What a nanobody needs to hold a charged, two-faced patch on a small bacterial protein

The surface at issue is a patch where exposed strands meet the loops beside them. It mixes aromatic and aliphatic side chains with many charged ones, both basic and acidic, so a binder has to offer grease in some places and charge or polarity in others. The target is a DUF2188 family protein from bacteria, and the sequence shown may be only one domain of it.

Target sequence: MANSNNYWTHQRPDGTWATKREGGTNASSVSPTQAEEWERNKELARESGGEAFLTNREHKIRERNTYGNDPRKTKG

The strands of the patch contribute N6, W8, H10, K20, R21, F53, T55, R62, E63 and R64. The loops add E22, G23 and the run R57, E58, H59, K60 and I61. The binder is a nanobody, a single antibody domain that makes contact mainly through three loops, CDR1 to CDR3. Its residues are numbered straight along the chain, not by an antibody scheme.

Starting nanobody: QVQLVESGGGVVQPGRSLRLSCAASGSTSGIAGMGWYRQAPGKQRELVASILIVVGETNYADSVKGRFTISRDNSKNTMYLQMNSLKPEDTAVYYCYAVDKRALDYDPNPKYLYWGQGTQVTVSS

Modelled complex:
């Protein structure tokens, strides 16, 4: 799989929330709440021009924001 | 258009190990996560372990943490559940599942969520 501009927010076992880039090894950020971390994910995905995904513990998608459909990166 | 085939279930003595396999075939390129549920007679289905493949994050139920390990072989589209130190309480039908990137949590008709047929694990002396 090629690396992508997509970012995934998921809950860690300790209850905190983390965002990682697809194919990356380091968390891009970690926050105590879903709401805080989802906002950070959307910011990262907008800058990259990719997609932001928010998952539950079963990894179903709660939220998905797509920024790569816009030829200009005006909103991510 | 994703098929999941489970294997590895059986009858074992307490303290022994089993490894379950879940082979995925079909249109698998969109699969973002996979995992295992189990259901014992008379009990509610419970999440056992899951892996968010796209970032490598794993999750385990408290009852199996430290004893079970979920893993994946990328070259074979196969997920495994290594079950060590098995207890009678682990007796259940184990189901694998796979989640496509398009599977929405709030969708009442959960397209792109796939299930295996189940495999029986029995831990008894």
């Amino acid at each position: 799989m090629a690396n992508s501009n997509n970012y995934w927010t998921h809950q860690r076992p300790d209850g905190t929330w983390a965002t990682k880039r697809e194919g990356g090894t380091n968390a891009s950020s970690v926050s105590p709440t879903q709401a805080e971390e989802w906002e950070r994910n959307k910011e990262l995905a907008r800058e990259s021009g990719g997609e932001a995904f928010l998952t539950n513990r079963e990894h179903k998608i709660r939220e998905r924001n797509t920024y790569g459909n816009d030829p200009r990166k005006t909103k991510g | 258009q994703v098929q999941l085939v489970e294997s590895g279930g059986g009858v074992v003595q307490p303290g022994r190990s089993l490894r379950l396999s879940c082979a995925a075939s079909g249109s698998t390129s969109g699969i973002a996560g996979m995992g295992w549920y189990r259901q014992a007679p008379g009990k509610q289905r419970e999440l056992v372990a899951s892996i968010l493949i796209v970032v490598g994050e794993t999750n385990y139920a408290d009852s199996v943490k430290g004893r079970f390990t979920i893993s994946r072989d990328n070259s074979k589209n196969t997920m495994y559940l290594q079950m060590n130190s098995l207890k009678p309480e682990d007796t259940a039908v184990y189901y694998c599942y796979a989640v496509d990137k398009r599977a929405l949590d709030y969708d009442p008709n959960p397209k792109y969520l796939y299930w295996g047929q189940g495999t029986q694990v029995t831990v008894s002396s």

Every structure here is a computer model, and every effect on binding is an estimate from such models; none of it has been tested in the lab. The starting nanobody can't be placed on the target with confidence, so its contacts are unknown. Each round below tries one or more mutations on the running best, which changes only when a round improves on it.

Round 1: what does L104G do? L104 sits in CDR3, the longest loop. Glycine removes its whole greasy side chain, but with no reliable placement we can't say what L104 touches.

Prediction: the mutation is damaging, and L104 stays. The variant can't be placed reliably either, so the contacts offer no explanation.

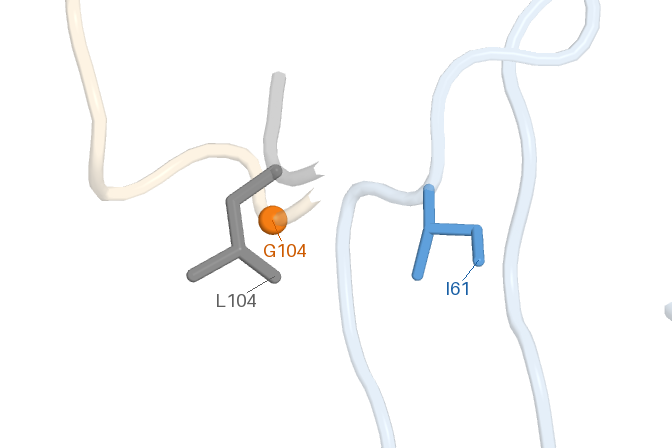
Close-up of L104G, with the old side chain in gray, the new one in orange and target residue I61 in blue. These views use one predicted model apiece and draw its polar contacts as dashes; the description keeps to bonds found in a majority of the models.

Round 2: what does V99Q do? V99 is also in CDR3, and its contacts are equally unknown. The mutation swaps a greasy side chain for a longer, polar one.

Prediction: V99Q is advantageous, and it joins the running best. The modeled complex now has a trustworthy placement. The Q99 side chain hydrogen-bonds to the backbone of the target's H59 and I61 and lies against K60 and I61. A likely reason is that glutamine can form hydrogen bonds that valine's side chain cannot.

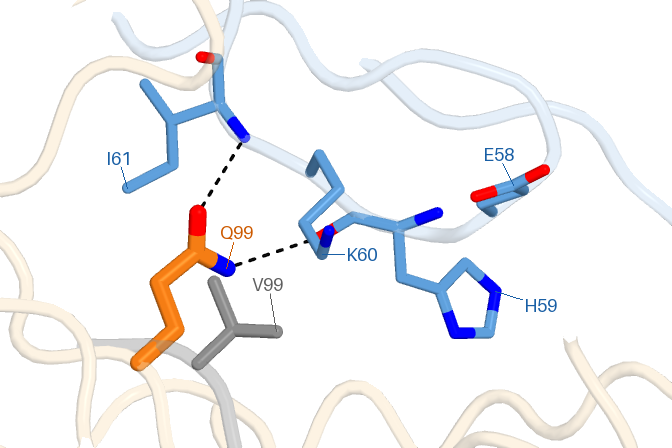
Close-up of V99Q with target residues E58, H59, K60 and I61.

Round 3: what do Q99M/K101Y do together? Q99 has the contacts just described. K101, also in CDR3, rests on the target's W8 and F53, forms a salt bridge with E22, and hydrogen-bonds to R64 through its own backbone.

Prediction: the pair is expected to hurt, and neither mutation is kept. M99 still touches H59, K60 and I61 but makes no hydrogen bonds. Y101 contacts W8, E22 and F53, hydrogen-bonds to E22 and keeps the backbone link to R64, but it carries no positive charge to pair with E22. Either loss could be responsible, and this round can't separate them.

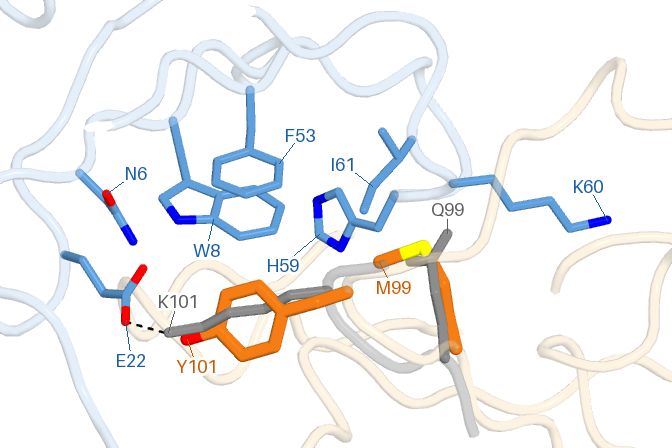
Close-up of Q99M and K101Y with target residues N6, W8, E22, F53, H59, K60 and I61.

Round 4: what does S50L do? S50, in CDR2, hydrogen-bonds to the target's H59. Leucine is larger and greasy.

Prediction: affinity decreases, and S50 stays. L50 lies against H59 without the hydrogen bond. Elsewhere, the binder's Y97 loses its contact with K60, and K101 loses its backbone hydrogen bond to R64. Probably the added grease doesn't make up for the lost polar contact.

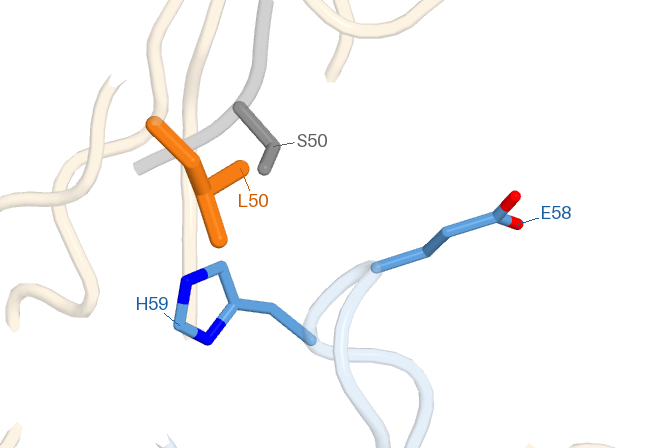
Close-up of S50L with target residues E58 and H59.

Round 5: what does K101P do? The lysine's contacts are those with W8, F53, E22 and R64 given in round 3. Proline is short, rigid and uncharged.

Prediction: the effect is negative, and K101 stays. P101 touches only F53, although Y97 gains a hydrogen bond to the backbone of E58. The loss of the positive charge facing E22 is a plausible cause.

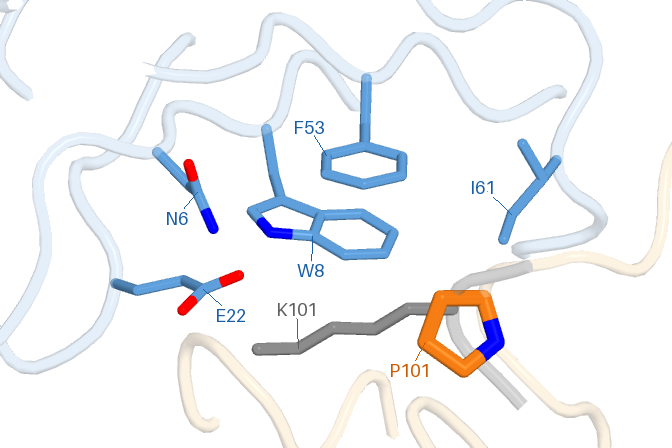
Close-up of K101P with target residues N6, W8, E22, F53 and I61.

Round 6: what do G33S/V55I do together? G33, in CDR1, has no steady contact with the target. V55, in CDR2, rests on W8 and K20 and hydrogen-bonds to K20 through its backbone.

Prediction: the pair is expected to help, and both mutations are carried forward. The S33 side chain hydrogen-bonds to the backbone of H59. I55 keeps its earlier contacts and reaches H10 too, while the binder's L52 lets go of H10. The slightly larger I55 may simply cover more of the surface, but the round doesn't show which mutation matters more.

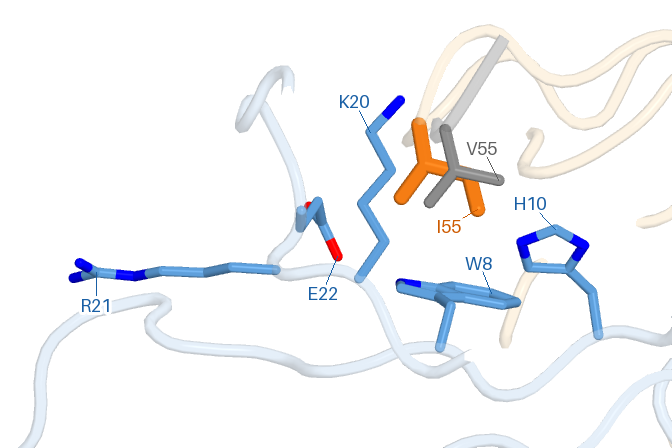
Close-up of V55I with target residues W8, H10, K20, R21 and E22.

Round 7: what do Q99V/R102E do together? In the running best, Q99 contacts K60 and I61 and hydrogen-bonds to the backbone of I61. Its CDR3 neighbor R102 has only a marginal contact with the target's R64.

Prediction: the pair is damaging, and neither mutation is kept. E102 does gain a salt bridge with R64, as opposite charges should, but V99 touches only K60. S50 and D105 pick up new contacts, with R57 and E58 and with N56 respectively, while V54 loses a backbone hydrogen bond with G23. The lost polar contact at 99 may outweigh the new salt bridge, though the mutations weren't tried apart.

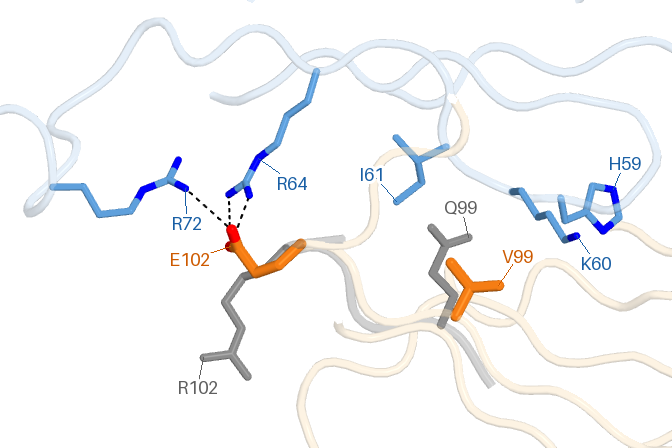
Close-up of Q99V and R102E with target residues H59, K60, I61, R64 and R72.

Round 8: what do K101R/D105G do together? K101 rests on W8 and F53 and pairs with E22. D105, further along CDR3, touches K60 and R62, forms a salt bridge with R62, and shares a backbone-to-backbone hydrogen bond with I61.

Prediction: affinity increases, and both mutations join the running best. R101 keeps W8 and the E22 salt bridge, and its backbone hydrogen-bonds to R64. G105 gives up the R62 salt bridge but keeps the backbone link to I61, and Y106 now touches R62. Arginine preserves the positive charge that suits E22, but the contacts don't say how the gain divides between the two.

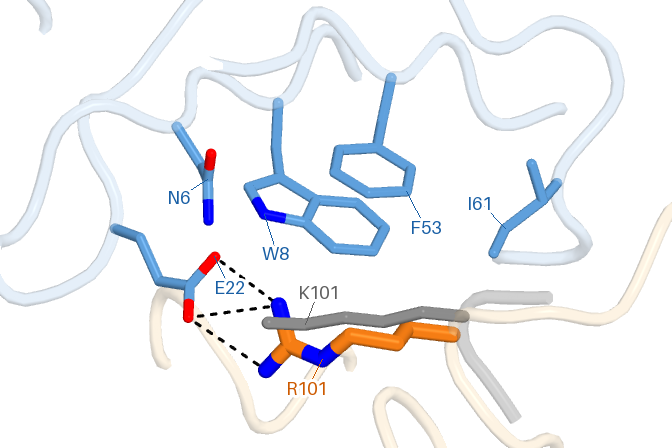
Close-up of K101R with target residues N6, W8, E22, F53 and I61.

Round 9: what does V54I do? V54, in CDR2, lies against W8 and E22 and shares a backbone-to-backbone hydrogen bond with G23.

Prediction: this small enlargement is expected to hurt, and V54 stays. I54 touches the same two side chains, but the hydrogen bond with G23 is gone, as is the one from Q99 to the backbone of H59. The extra bulk appears to bring no new contact in return.

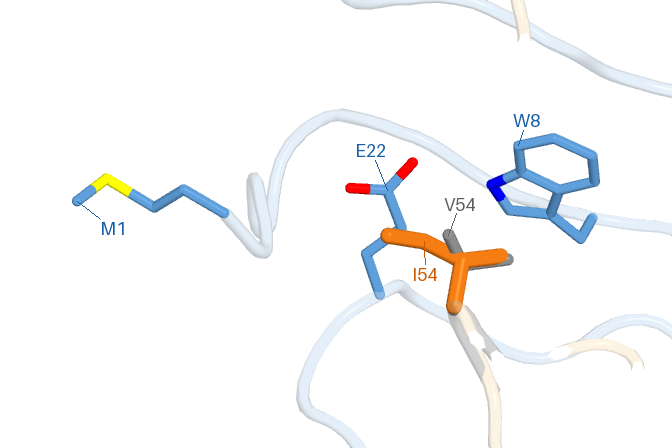
Close-up of V54I with target residues M1, W8 and E22.

Round 10: what do S50V/D100S do together? S50 hydrogen-bonds to H59 and rests on it. D100, in CDR3, only grazes I61.

Prediction: the pair is strongly damaging, and neither mutation is kept. V50 touches E58 and H59 but can't replace the serine's hydrogen bond, while S100 still only grazes I61. Contacts made by L52, Y97 and R101 also disappear. The lost polarity at 50 is a reasonable suspect, but D100S can't be cleared.

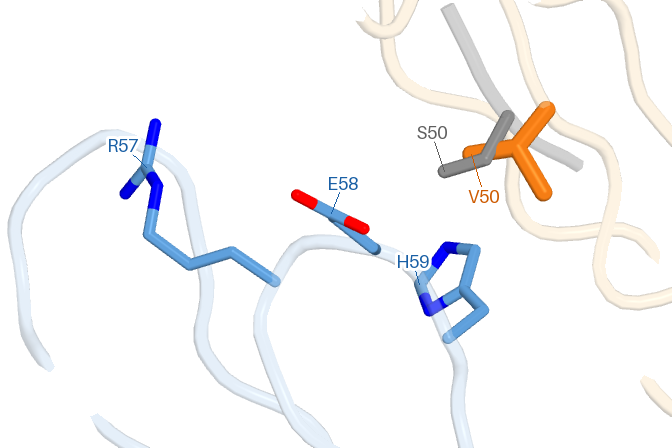
Close-up of S50V with target residues R57, E58 and H59.

Round 11: what do L52F/R102N do together? L52, in CDR2, lies against W8, T55 and H59, and its backbone hydrogen-bonds to H59. R102 now hydrogen-bonds to R64 through its backbone.

Prediction: affinity drops sharply, and both original residues stay. The model no longer places the binder reliably, so there are no new contacts to read. Phenylalanine may be too bulky for the space leucine fills, but R102N could also contribute.

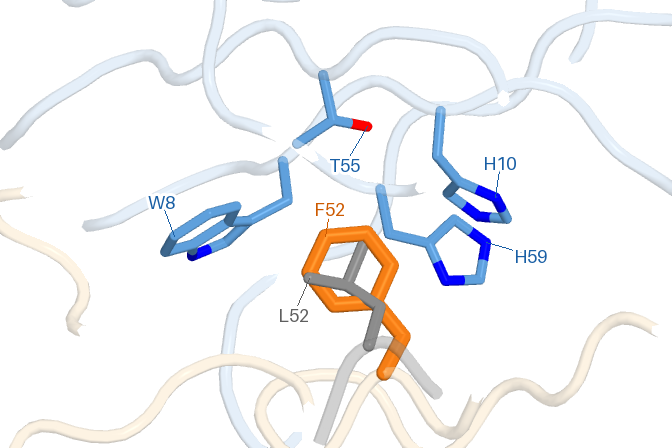
Close-up of L52F with target residues W8, H10, T55 and H59.

Round 12: what do S33G/I55G do together? S33 hydrogen-bonds to the backbone of H59. I55 covers W8, H10 and K20, with a backbone hydrogen bond to K20. Glycine strips away both side chains.

Prediction: the effect is strongly negative, and S33 and I55 stay. Again the placement becomes unreliable. Losing the greasy cover of I55 is a likely factor, though this round alone can't separate it from the change at 33.

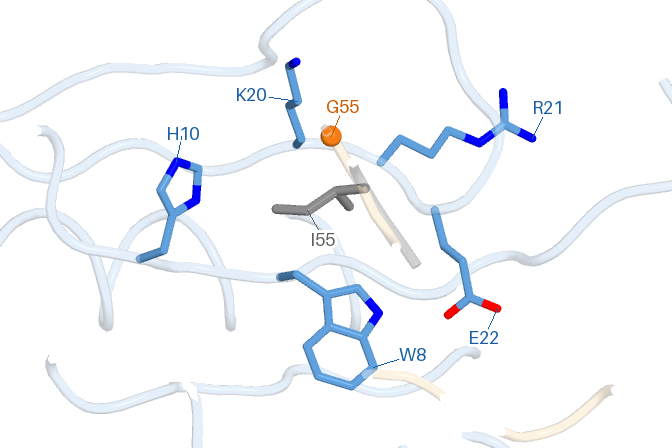
Close-up of I55G with target residues W8, H10, K20, R21 and E22.

Round 13: what does G105A do? G105 has a single contact, the backbone-to-backbone hydrogen bond with I61. Alanine adds one small methyl group.

Prediction: the mutation is tolerated, with affinity about the same, and G105 stays in the running best. A105 keeps the bond with I61 and touches K60, while Y97 and Q99 lose hydrogen bonds to the backbones of E58 and H59. These small gains and losses may roughly cancel.

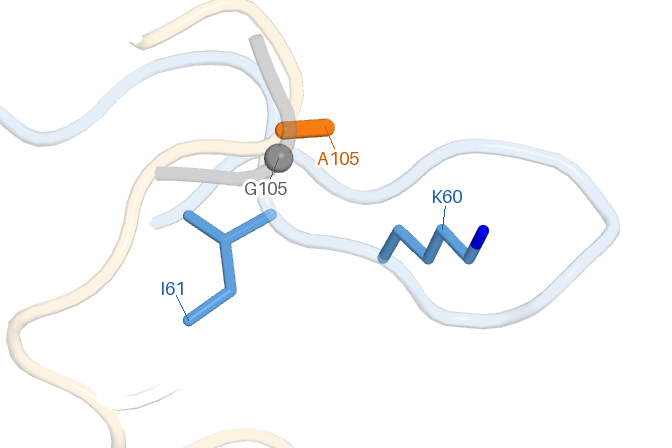
Close-up of G105A with target residues K60 and I61.

Round 14: what does R101W do? R101 rests on W8, pairs with E22 and hydrogen-bonds to R64 through its backbone. Tryptophan is large and aromatic but neutral.

Prediction: the mutation is damaging, and R101 stays. W101 reaches F53 and R64 and keeps the backbone hydrogen bond, but W8 and the E22 salt bridge are lost, along with the bond from Q99 to the backbone of H59. Aromatic bulk probably can't stand in for the charge.

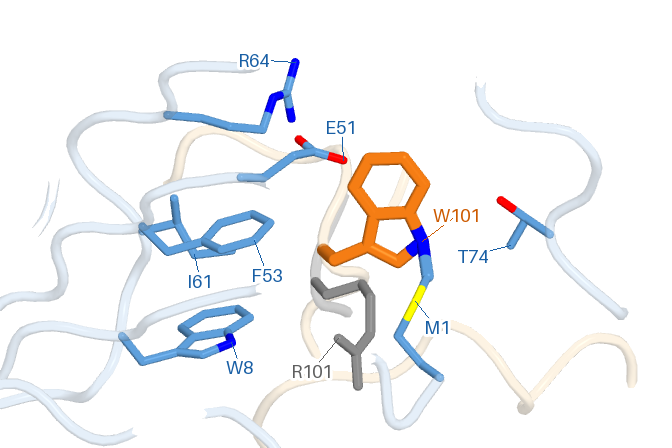
Close-up of R101W with target residues M1, W8, E51, F53, I61, R64 and T74.

Round 15: what does S33A do? S33 hydrogen-bonds to the backbone of H59, and alanine can't make that bond through its side chain.

Prediction: this too is tolerated, with little change, and S33 stays. A33 has only a slight contact with H59. The serine's hydrogen bond therefore seems to contribute little by itself.

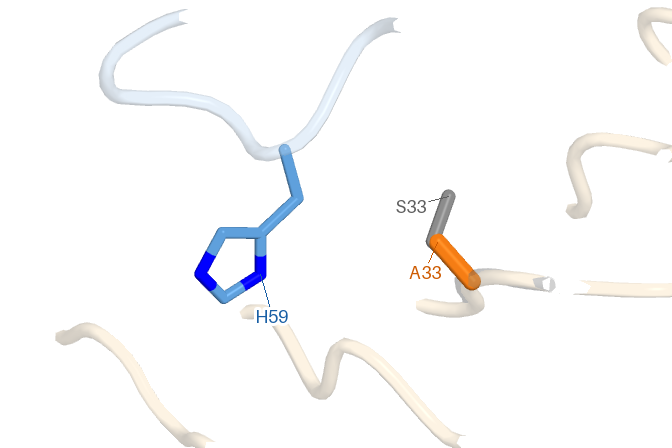
Close-up of S33A with target residue H59.

Round 16: what does L52N do? L52 has the contacts with W8, T55 and H59 given in round 11. Asparagine is similar in size but polar.

Prediction: affinity falls steeply, and L52 stays. N52 touches only H59. S33 and S50 gain contacts with H59 and E58, but V54, Q99 and R101 each lose one. With no second mutation to blame, the polar side chain looks like a poor match for the greasy surface of W8.

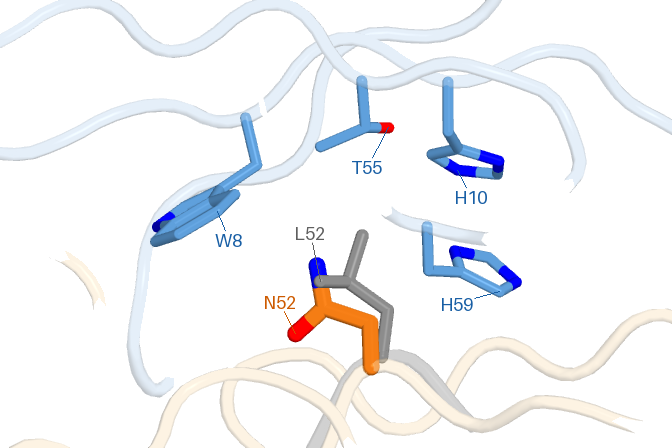
Close-up of L52N with target residues W8, H10, T55 and H59.

Round 17: what does R101G do? This removes the entire side chain that rests on W8 and pairs with E22.

Prediction: the mutation is expected to hurt badly, and R101 stays. G101 keeps the backbone hydrogen bond to R64 and nothing else. That bond is evidently not enough, so the charged side chain probably does most of the work here.

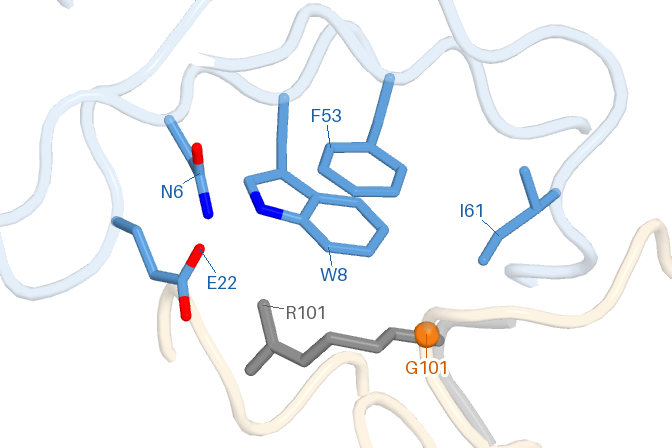
Close-up of R101G with target residues N6, W8, E22, F53 and I61.

Round 18: what does Y97D do? Y97, in CDR3, hydrogen-bonds to the backbone of E58. Aspartate is smaller and negatively charged.

Prediction: the effect is positive, and D97 enters the running best. It forms a salt bridge with K60. S33 now also rests on H59 and L113 on K60, while V54, Q99 and L104 each lose a contact. The attraction between D97 and the basic K60 is the likeliest reason.

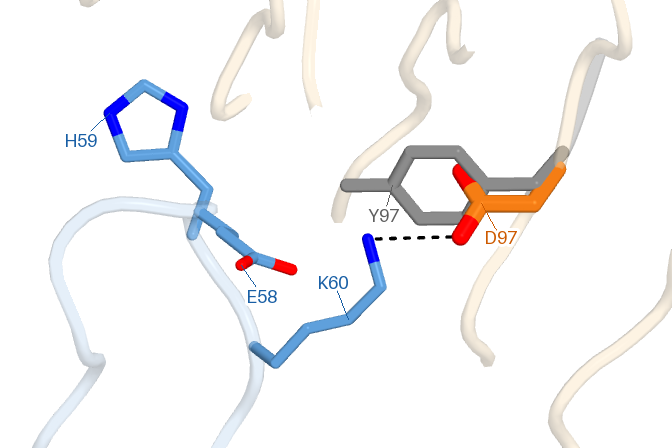
Close-up of Y97D with target residues E58, H59 and K60.

Round 19: what do L52R/T58S do together? L52 still covers W8, T55 and H59. T58, also in CDR2, barely meets H59.

Prediction: the pair is severely damaging, and neither mutation is kept. The binder can't be placed with confidence. A charged arginine probably suits L52's greasy spot badly, though T58S was changed at the same time.

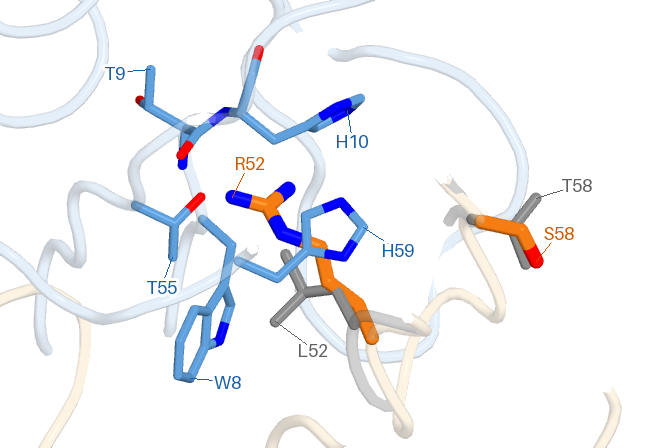
Close-up of L52R and T58S, with the variant laid onto the earlier design's pose, and target residues W8, T9, H10, T55 and H59.

The overall best is therefore the running best from round 18. It carries G33S, V55I, Y97D, V99Q, K101R and D105G, its modeled placement is confident, and its predicted affinity is far better than that of the starting nanobody.

Final nanobody: QVQLVESGGGVVQPGRSLRLSCAASGSTSGIASMGWYRQAPGKQRELVASILIVIGETNYADSVKGRFTISRDNSKNTMYLQMNSLKPEDTAVYYCDAQDRRALGYDPNPKYLYWGQGTQVTVSS

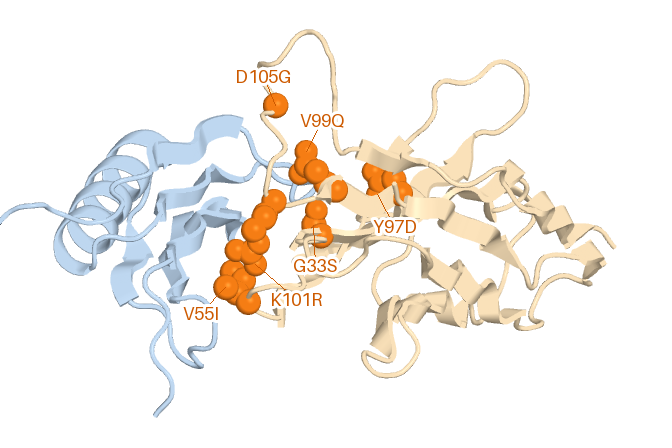
The whole final complex, with the target in pale blue, the binder in pale orange and the side chains that differ from the start as orange spheres.

What does this target want from a binder? Around W8, the predictions favor grease of the right size. Leucine at 52 is the clearest case: asparagine alone is strongly damaging, and phenylalanine and arginine fare as badly, though each came with a second mutation. Isoleucine at 55 covers W8, H10 and K20, and glycine there should be avoided, with the caveat that it was tried only alongside S33G. Valine at 54 is preferred to isoleucine, so more grease is not always better.

Facing E22, position 101 needs a long, positively charged side chain. Lysine serves and arginine is in the final design, while proline, tryptophan and glycine are each predicted to hurt on their own. Tyrosine also fared poorly, but in a pair.

Along the loop from E58 to I61, polarity and negative charge pay off. The predictions favor glutamine at 99, where valine and methionine lose hydrogen bonds, and aspartate at 97, opposite K60. Serine at 50 suits H59; leucine is worse, and valine did badly in a pair. Positions 33 and 105 are more forgiving: serine and alanine perform alike at 33, as do glycine and alanine at 105.

The broad advice is to match charge with opposite charge at E22 and K60, keep compact grease over W8, and avoid trading a polar contact near H59 for bulk alone.